# Redesigning a nanobody against a PASTA domain protein

An arginine stood out from a helix on the target, a long, positively charged side chain beside a patch of alanines and valines. This site belonged to a PASTA domain-containing protein from *Nakamurella*, and the binder was a 112-residue nanobody. Every structure and outcome here was computed, and none has been tested in the lab.

Target sequence: MSRTVVTVPDVVGAGYADARRVAVAAGLLVVGVAPDGTPVPDDSAGLVVEQDPLPGEALRAGDTLQLRVGRPPGGDREPRDPDPLTHTGHGVPTDPPAERTDPDDDPDLVPA

Starting nanobody: EVQLVESGGGLVQAGGSLRLSCVASGIPISDAVLAWYRQPPGNERDWVATIFNSLTAYADSVKGRFTVSRDNAKNTLYLQMNSLEPEDTATYYCWDPENKIWGQGTLVTVSS

The two are predicted to dock like this:
């Protein structure tokens, strides 16, 4: 029964994880997206750089607040998962390295 | 174990003000997302306001009249209610959504 009208909070400049916690506790659904449009994890350390709707507008409980999430502070806190591997399909590990940018392999990559 | 205990409810005339308190134990409120809900007689609980750190969100019906705040040294959440209307009559609850803990509620009655 999601009928409460929520005045959208102003969360630009806040950490995404904190903004998400407040918005979810207000009854909103939250979608965080990286600059490339892929979803970010709920505990991302990135900052909210844009929000839709804007602060002061209205959403009903159960509606979605979309937050664009920039690079995490420090930028280097989250290395990728370290999975060298195993794979194998036919044996080649992946890796490339990279530490090299091979970004985390989630389809929801967070840009570094 | 987290516990939340509300107080400060009572009878107040329309146009008046009242401040509710919610004392938390078992968790520092500086780390918690906390919310106020209210249940008007005969109705469902409705979200009122949420706070975490400097982030706050309000239901549209109370924006500009109610202010949520906290005092970390006293581990206490407050709801300052100004310009009260009879429609604000309800039992007010403190809520910790992440631990799923409700307080016992404090009744506010606003008379015309």
């Amino acid at each position: 029964m999601s009928r409460t009208v929520v005045t959208v909070p102003d969360v630009v400049g806040a950490g995404y994880a904190d903004a998400r916690r407040v918005a979810v506790a207000a009854g909103l659904l939250v979608v965080g997206v990286a600059p490339d449009g892929t979803p970010v994890p709920d505990d991302s350390a990135g900052l909210v750089v844009e929000q839709d709707p804007l602060p002061g507008e209205a959403l009903r409980a159960g509606d979605t607040l979309q937050l664009r999430v920039g690079r995490p502070p420090g930028g280097d806190r989250e290395p990728r998962d370290p999975d060298p591997l195993t794979h194998t399909g036919h044996g080649v590990p992946t890796d490339p390295p990279a530490e090299r940018t091979d970004p985390d392999d989630d389809p929801d990559l967070v840009p570094a | 174990e987290v516990q939340l205990v509300e107080s400060g409810g009572g009878l107040v005339q329309a146009g008046g003000s009242l401040r509710l308190s919610c004392v938390a134990s078992g968790i520092p409120i500086s780390d918690a997302v906390l919310a106020w809900y209210r249940q008007p007689p005969g109705n469902e609980r409705d979200w009122v306001a949420t706070i975490f750190n400097s982030l706050t969100a309000y239901a549209d019906s109370v924006k500009g009249r109610f202010t949520v705040s906290r005092d970390n040294a006293k581990n206490t959440l407050y709801l300052q209610m100004n310009s009260l209307e009879p429609e604000d009559t309800a039992t007010y609850y403190c809520w910790d959504p992440e631990n799923k803990i409700w307080g016992q509620g404090t009744l506010v009655t606003v008379s015309s």

Numbering runs sequentially along each chain and follows no antibody scheme. In the starting model, the target's arginine, R21, formed a salt bridge with binder E98, lay against binder V33 and hydrogen-bonded to the backbone of binder D31. The nanobody's T50, F52 and L55 covered the helix around target V22, while its W47 reached target V6 and A26. Along a nearby strand, binder Y58 and D60 paired backbone to backbone with target T7 and V5, respectively.

A script chose the swaps, building each candidate on the current lead, the best design up to that point.

## 1. F52Y/A57I/E98Q

F52Y/A57I/E98Q was far inferior to the starting design by the score. Originally, binder F52 in CDR2 lay against target D18, R21 and V22, binder A57 touched target P9, and binder E98 paired with target R21. The swaps added a hydroxyl, enlarged a small side chain and removed a charge. No reliable binding pose emerged to show which mattered.

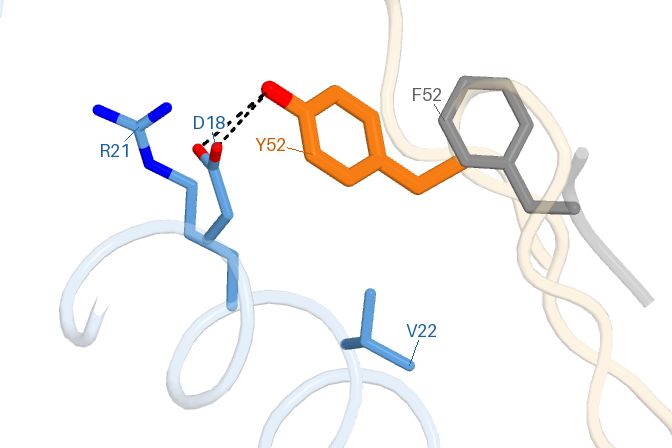
Binder swap F52Y, with the old side chain in gray, the new one in orange and target D18, R21 and V22 in blue. Dashes in these pictures mark polar contacts in a single prediction; the discussion ignores those that don't recur across predictions.

## 2. N53S/P97E/E98D

By the score, N53S/P97E/E98D was superior, and it became the current lead. In CDR3, the shorter D98 kept the salt bridge to target R21, and E97 rested against target A25, which proline had only grazed. Binder position 53 still just brushed target D18. Replacing the rigid proline may have let the loop settle closer, though no swap was tested alone.

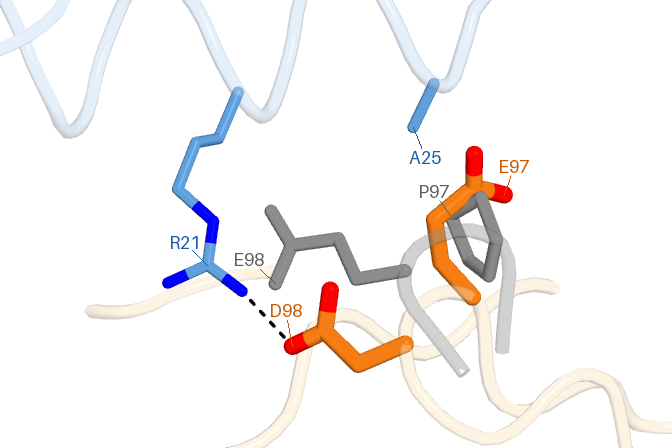
Binder swaps E98D and P97E with target R21 and A25.

## 3. F52M/T56E/A59Y

F52M/T56E/A59Y proved far inferior by the score and could not be placed confidently on the target. Flexible methionine replaced the ring that had covered target D18, R21 and V22. Binder T56, previously skimming target P9 and V22, gained a charge, and binder A59 grew much larger beside the target strand. An acid near those nonpolar residues may have contributed.

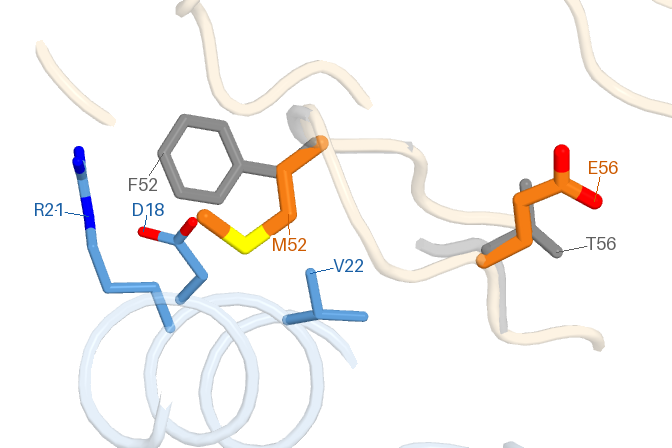
Binder swaps F52M and T56E, laid onto the earlier pose beside target D18, R21 and V22.

## 4. F52I/D98Q

The pair F52I/D98Q was far inferior to the current lead by the score, with no dependable pose. Isoleucine put a branch close to the backbone where binder F52 had lain against the target helix. Glutamine can hydrogen-bond, but it lacks the charge that binder D98 offered target R21. Either change could have disturbed the fit around the arginine.

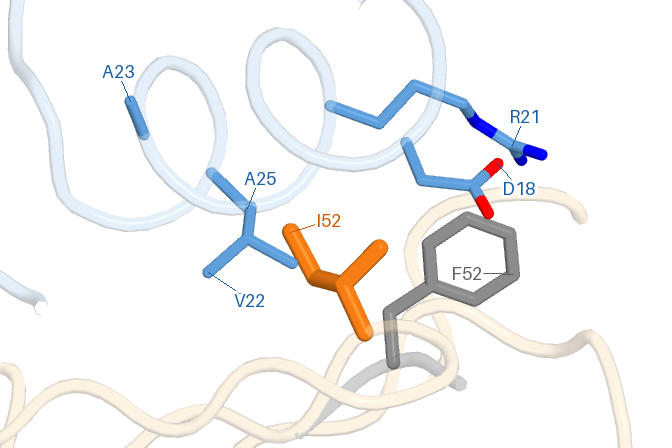
Binder swap F52I, overlaid on the earlier pose with target D18, R21, V22, A23 and A25.

## 5. V33Y/E97D/K100D

With V33Y/E97D/K100D, the design was far inferior by the score, and its placement became uncertain. Binder V33 in CDR1 had touched target R21, and tyrosine may have been too large for that space. The other swaps shortened binder E97, which had met target A25, and reversed the charge of binder K100, which had no consistent partner.

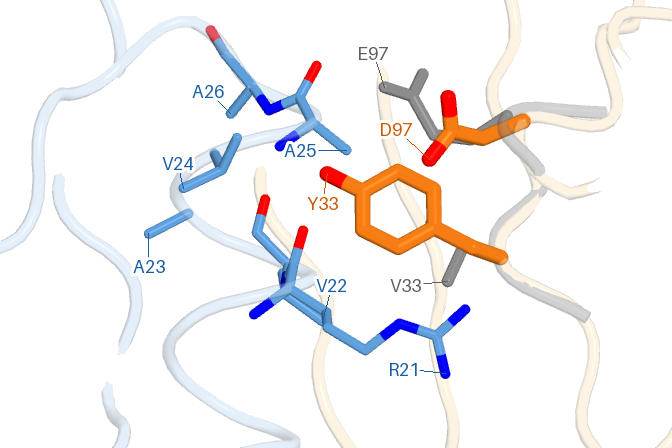
Binder swaps V33Y and E97D, set on the earlier pose alongside target R21 through A26.

## 6. V33L/F52L

V33L/F52L was superior by the score and became the current lead, carrying N53S/P97E/E98D with it. Binder L33 kept valine's contact with target R21 and also reached target A25. Binder L52 covered target D18, R21 and V22, as phenylalanine had. The pose shifted, and the nanobody's framework residue K63 gained a hydrogen bond to the backbone of target G56.

An arginine has a hydrocarbon stem beneath its charged tip, so leucines can be good neighbors for it. Lengthening one side chain while shrinking the other may have seated the helix more snugly, although the gain belonged to the pair.

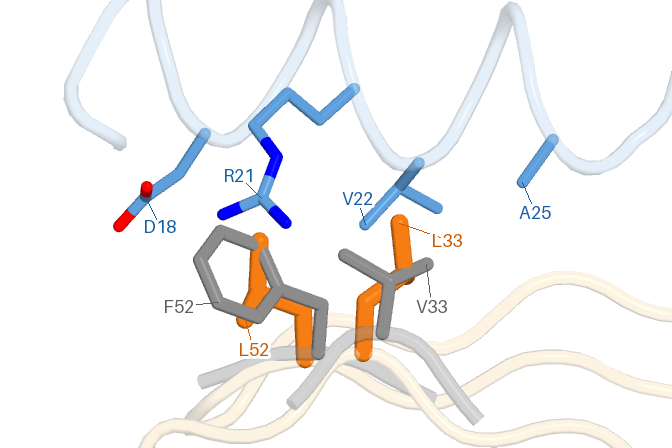
Binder swaps F52L and V33L with target D18, R21, V22 and A25.

## 7. L33I/L55F

Against the new lead, L33I/L55F was far inferior by the score and gave no trustworthy pose. Binder L55 had nestled among target V11, A14, D18, A19 and V22, a mostly nonpolar patch that might not accommodate a rigid ring. At binder position 33, isoleucine kept leucine's size but moved its branch, possibly spoiling the fit against target R21 and A25.

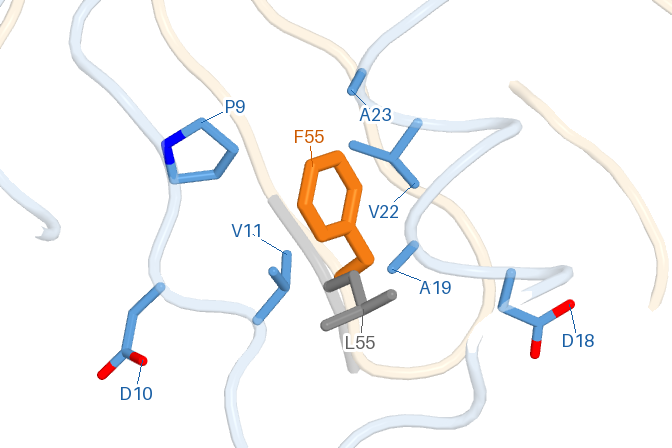
Binder swap L55F, laid onto the earlier pose among target residues including V11, D18, A19 and V22.

## 8. L52G/D98N

L52G/D98N came out far inferior by the score. Glycine left no side chain to cover target D18, R21 and V22, and neutral asparagine lost the salt bridge to target R21. Neither new residue held a lasting contact, and the nanobody adopted a different pose, plausibly because packing and charge pairing were removed together.

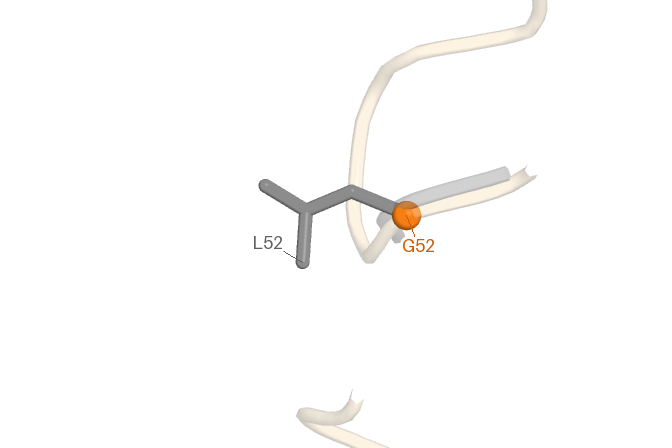
Binder swap L52G, with the old binder laid onto the new pose and no target residue near enough to draw.

## 9. L55I/A59D/D98G

The candidate L55I/A59D/D98G was inferior by the score. Binder I55 retained most of leucine's contacts but lost target V11, while binder D59 only skimmed target T4, V5 and T7, as alanine had. Binder G98 let go of target R21, and in the shifted pose binder E97 took over the salt bridge. That substitute apparently did not make up for the combined changes.

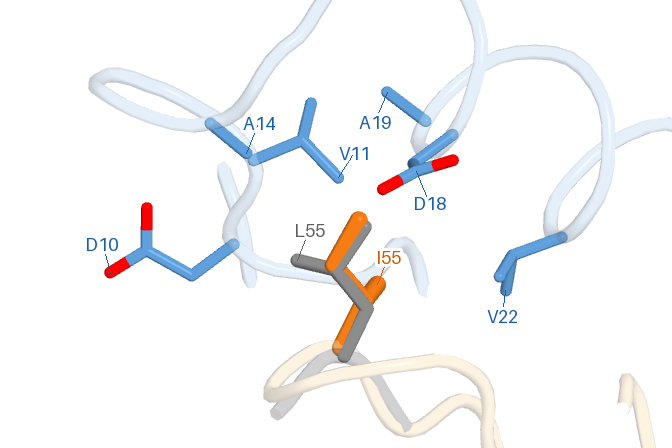
Binder swap L55I with target D10, V11, A14, D18, A19 and V22.

## 10. L33V/T56L

By the score, L33V/T56L was far inferior to the current lead. Back at valine, binder position 33 only grazed target R21 and A25, and binder L56 did no more than brush target P9. As the pose moved, binder L55 lost target A19, and binder K63 lost its hydrogen bond to target G56. This suggested that leucine's reach mattered at position 33, though T56L may have shared the blame.

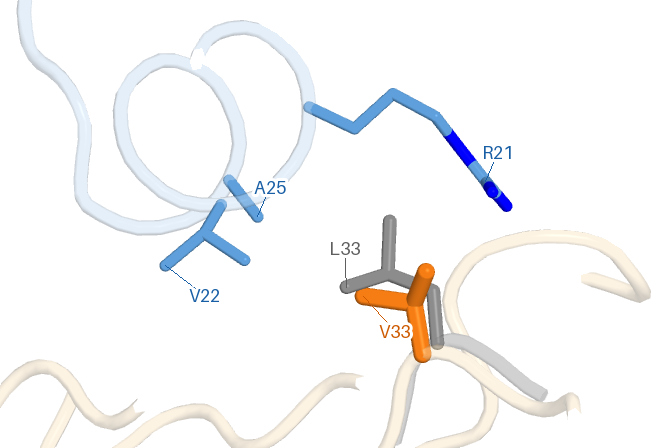
Binder swap L33V beside target R21, V22 and A25.

## 11. A59Y/D98Q

A59Y/D98Q was far inferior by the score. Binder Y59 pressed against target T4 and V5, which alanine had hardly touched, and a shift in pose brought binder L33 onto target V22. However, binder Q98 made no stable contact, leaving target R21 to pair with binder E97, and the bond from binder K63 to target G56 disappeared. The added packing seemed not to compensate for the disturbed polar contacts.

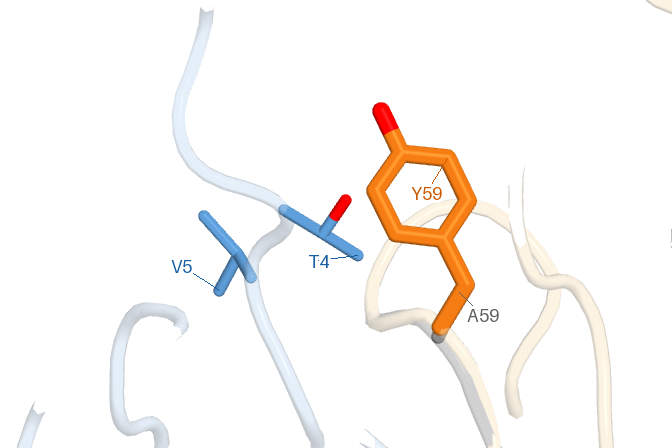
Binder swap A59Y next to target T4 and V5.

## 12. A32L/S54R/E97D

A32L/S54R/E97D was about level with the current lead by the score and was not carried forward. Binder positions 32 and 54 had no consistent target contact before or after, which may explain why larger side chains were tolerated. The pose shifted, and binder D97 formed a salt bridge with target R21, whereas E97 had no regular partner in this lead. The contacts did not explain why that brought no gain.

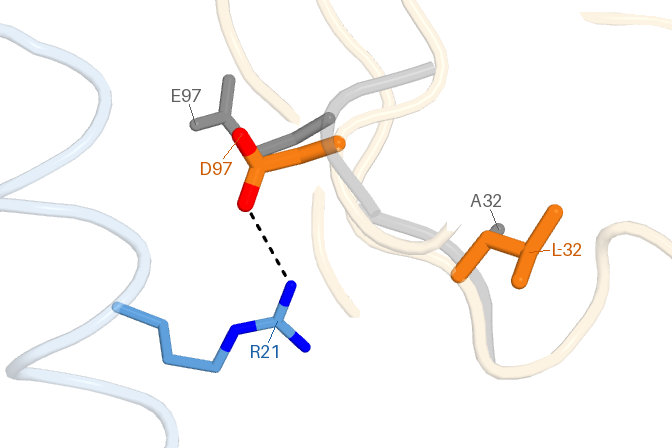
Binder swaps E97D and A32L, shown with target R21.

## 13. L55H/A57T

L55H/A57T turned out far inferior by the score, with no convincing pose. Histidine brought a polar ring to the patch around target V11, A19 and V22 that binder L55 had occupied. Threonine added bulk and a hydroxyl where binder A57 had met target P9. Burying polar groups without partners is costly, which may have been the trouble.

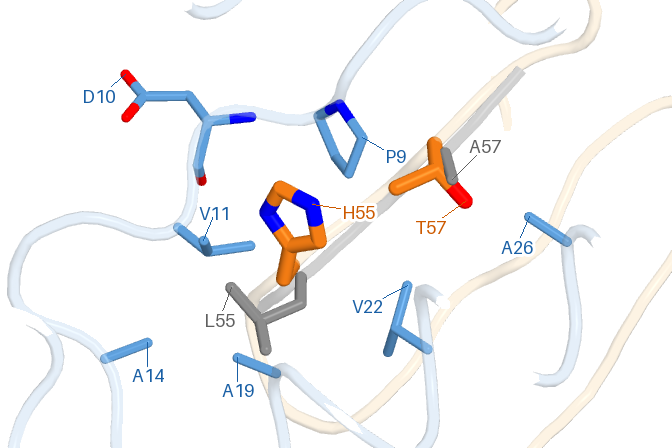
Binder swaps L55H and A57T, overlaid on the earlier pose near target residues including P9, V11, A19 and V22.

## 14. L52W/L55M/A57D

The CDR2 swaps L52W/L55M/A57D left the design far inferior by the score. Bulky tryptophan replaced the leucine on target D18, R21 and V22, flexible methionine replaced the one reaching target V11, and a charged aspartate replaced the alanine on target P9. Crowding or a buried charge could have been responsible, but no reliable pose was available to distinguish them.

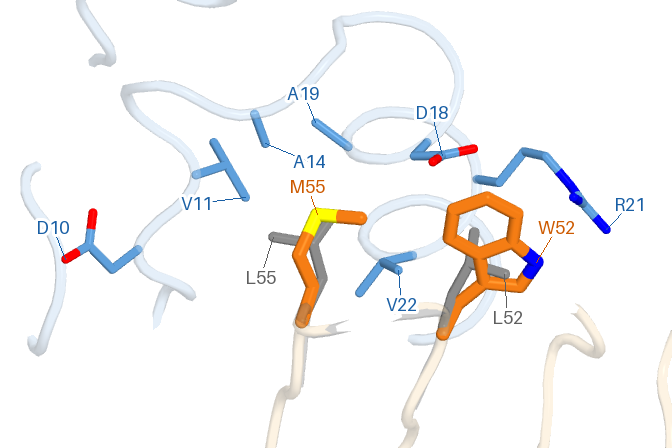
Binder swaps L55M and L52W, set on the earlier pose with target residues including V11, D18, R21 and V22.

## 15. T50P/A59S

Judged by the score, T50P/A59S was far inferior, and its position on the target was unresolved. In the lead, binder T50 only brushed target V22 and A25, and binder A59 lightly touched the target strand, so lost contacts explained little. Proline restricts the backbone and lacks an amide hydrogen, and it may have distorted the base of CDR2.

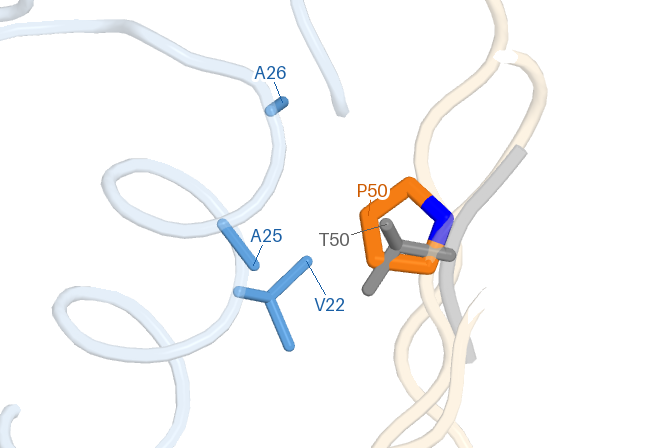
Binder swap T50P with target V22, A25 and A26.

## 16. L33S/L55P

L33S/L55P was far inferior by the score and yielded no credible pose. Small, polar serine replaced the leucine spanning target R21 and A25, while proline replaced the leucine lying between target V11 and the helix. Both probably gave up nonpolar packing, and proline may also have reshaped CDR2.

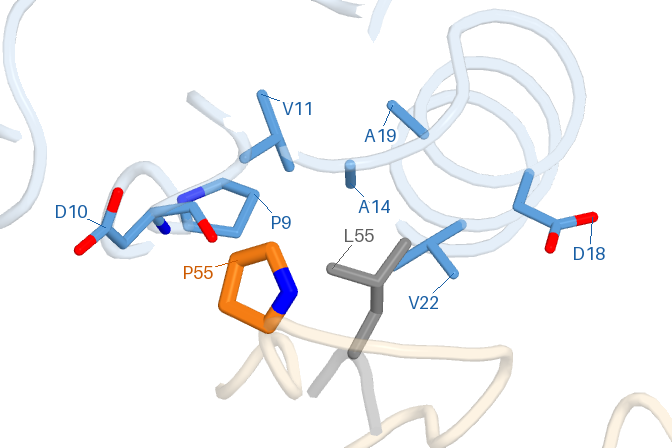
Binder swap L55P, laid onto the earlier pose among target residues including V11, A14, A19 and V22.

## The final design

Candidate 6 was the best overall. It carried V33L/F52L/N53S/P97E/E98D, was far superior to the start by the score and had a confidently predicted interface.

Final nanobody: EVQLVESGGGLVQAGGSLRLSCVASGIPISDALLAWYRQPPGNERDWVATILSSLTAYADSVKGRFTVSRDNAKNTLYLQMNSLEPEDTATYYCWDEDNKIWGQGTLVTVSS

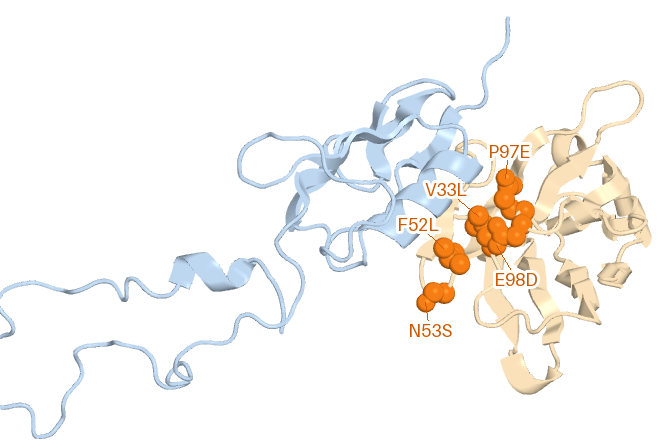
The whole final complex, with the target in pale blue, the binder in pale orange and side chains that differ from the start as orange spheres.

## What this target wants from a binder

The predictions favored medium-sized nonpolar side chains along the target helix: binder L33 on target R21 and A25, binder L52 on target D18, R21 and V22, and binder L55 in the patch around target V11, A14 and A19. They also favored an acid at binder position 98 to pair with target R21. Every candidate lacking it was inferior, even when binder E97 supplied the salt bridge.

The rest of the modelled interface relied on unchanged residues. Binder Y58 and D60 paired with the target strand through their backbones, with D60 also hydrogen-bonding to target T7. The binder's aromatic W47 covered target V6 and A26, its small A57 met target P9, and its long K63 lay on target T7 while reaching the backbone of target G56.

Because swaps always came in groups, the warnings remain inferences. The predictions favored keeping those leucines and the acid, and avoiding much larger, much smaller or polar replacements at binder positions 33, 52 and 55, extra bulk or charge at 57, and proline at 50 or 55.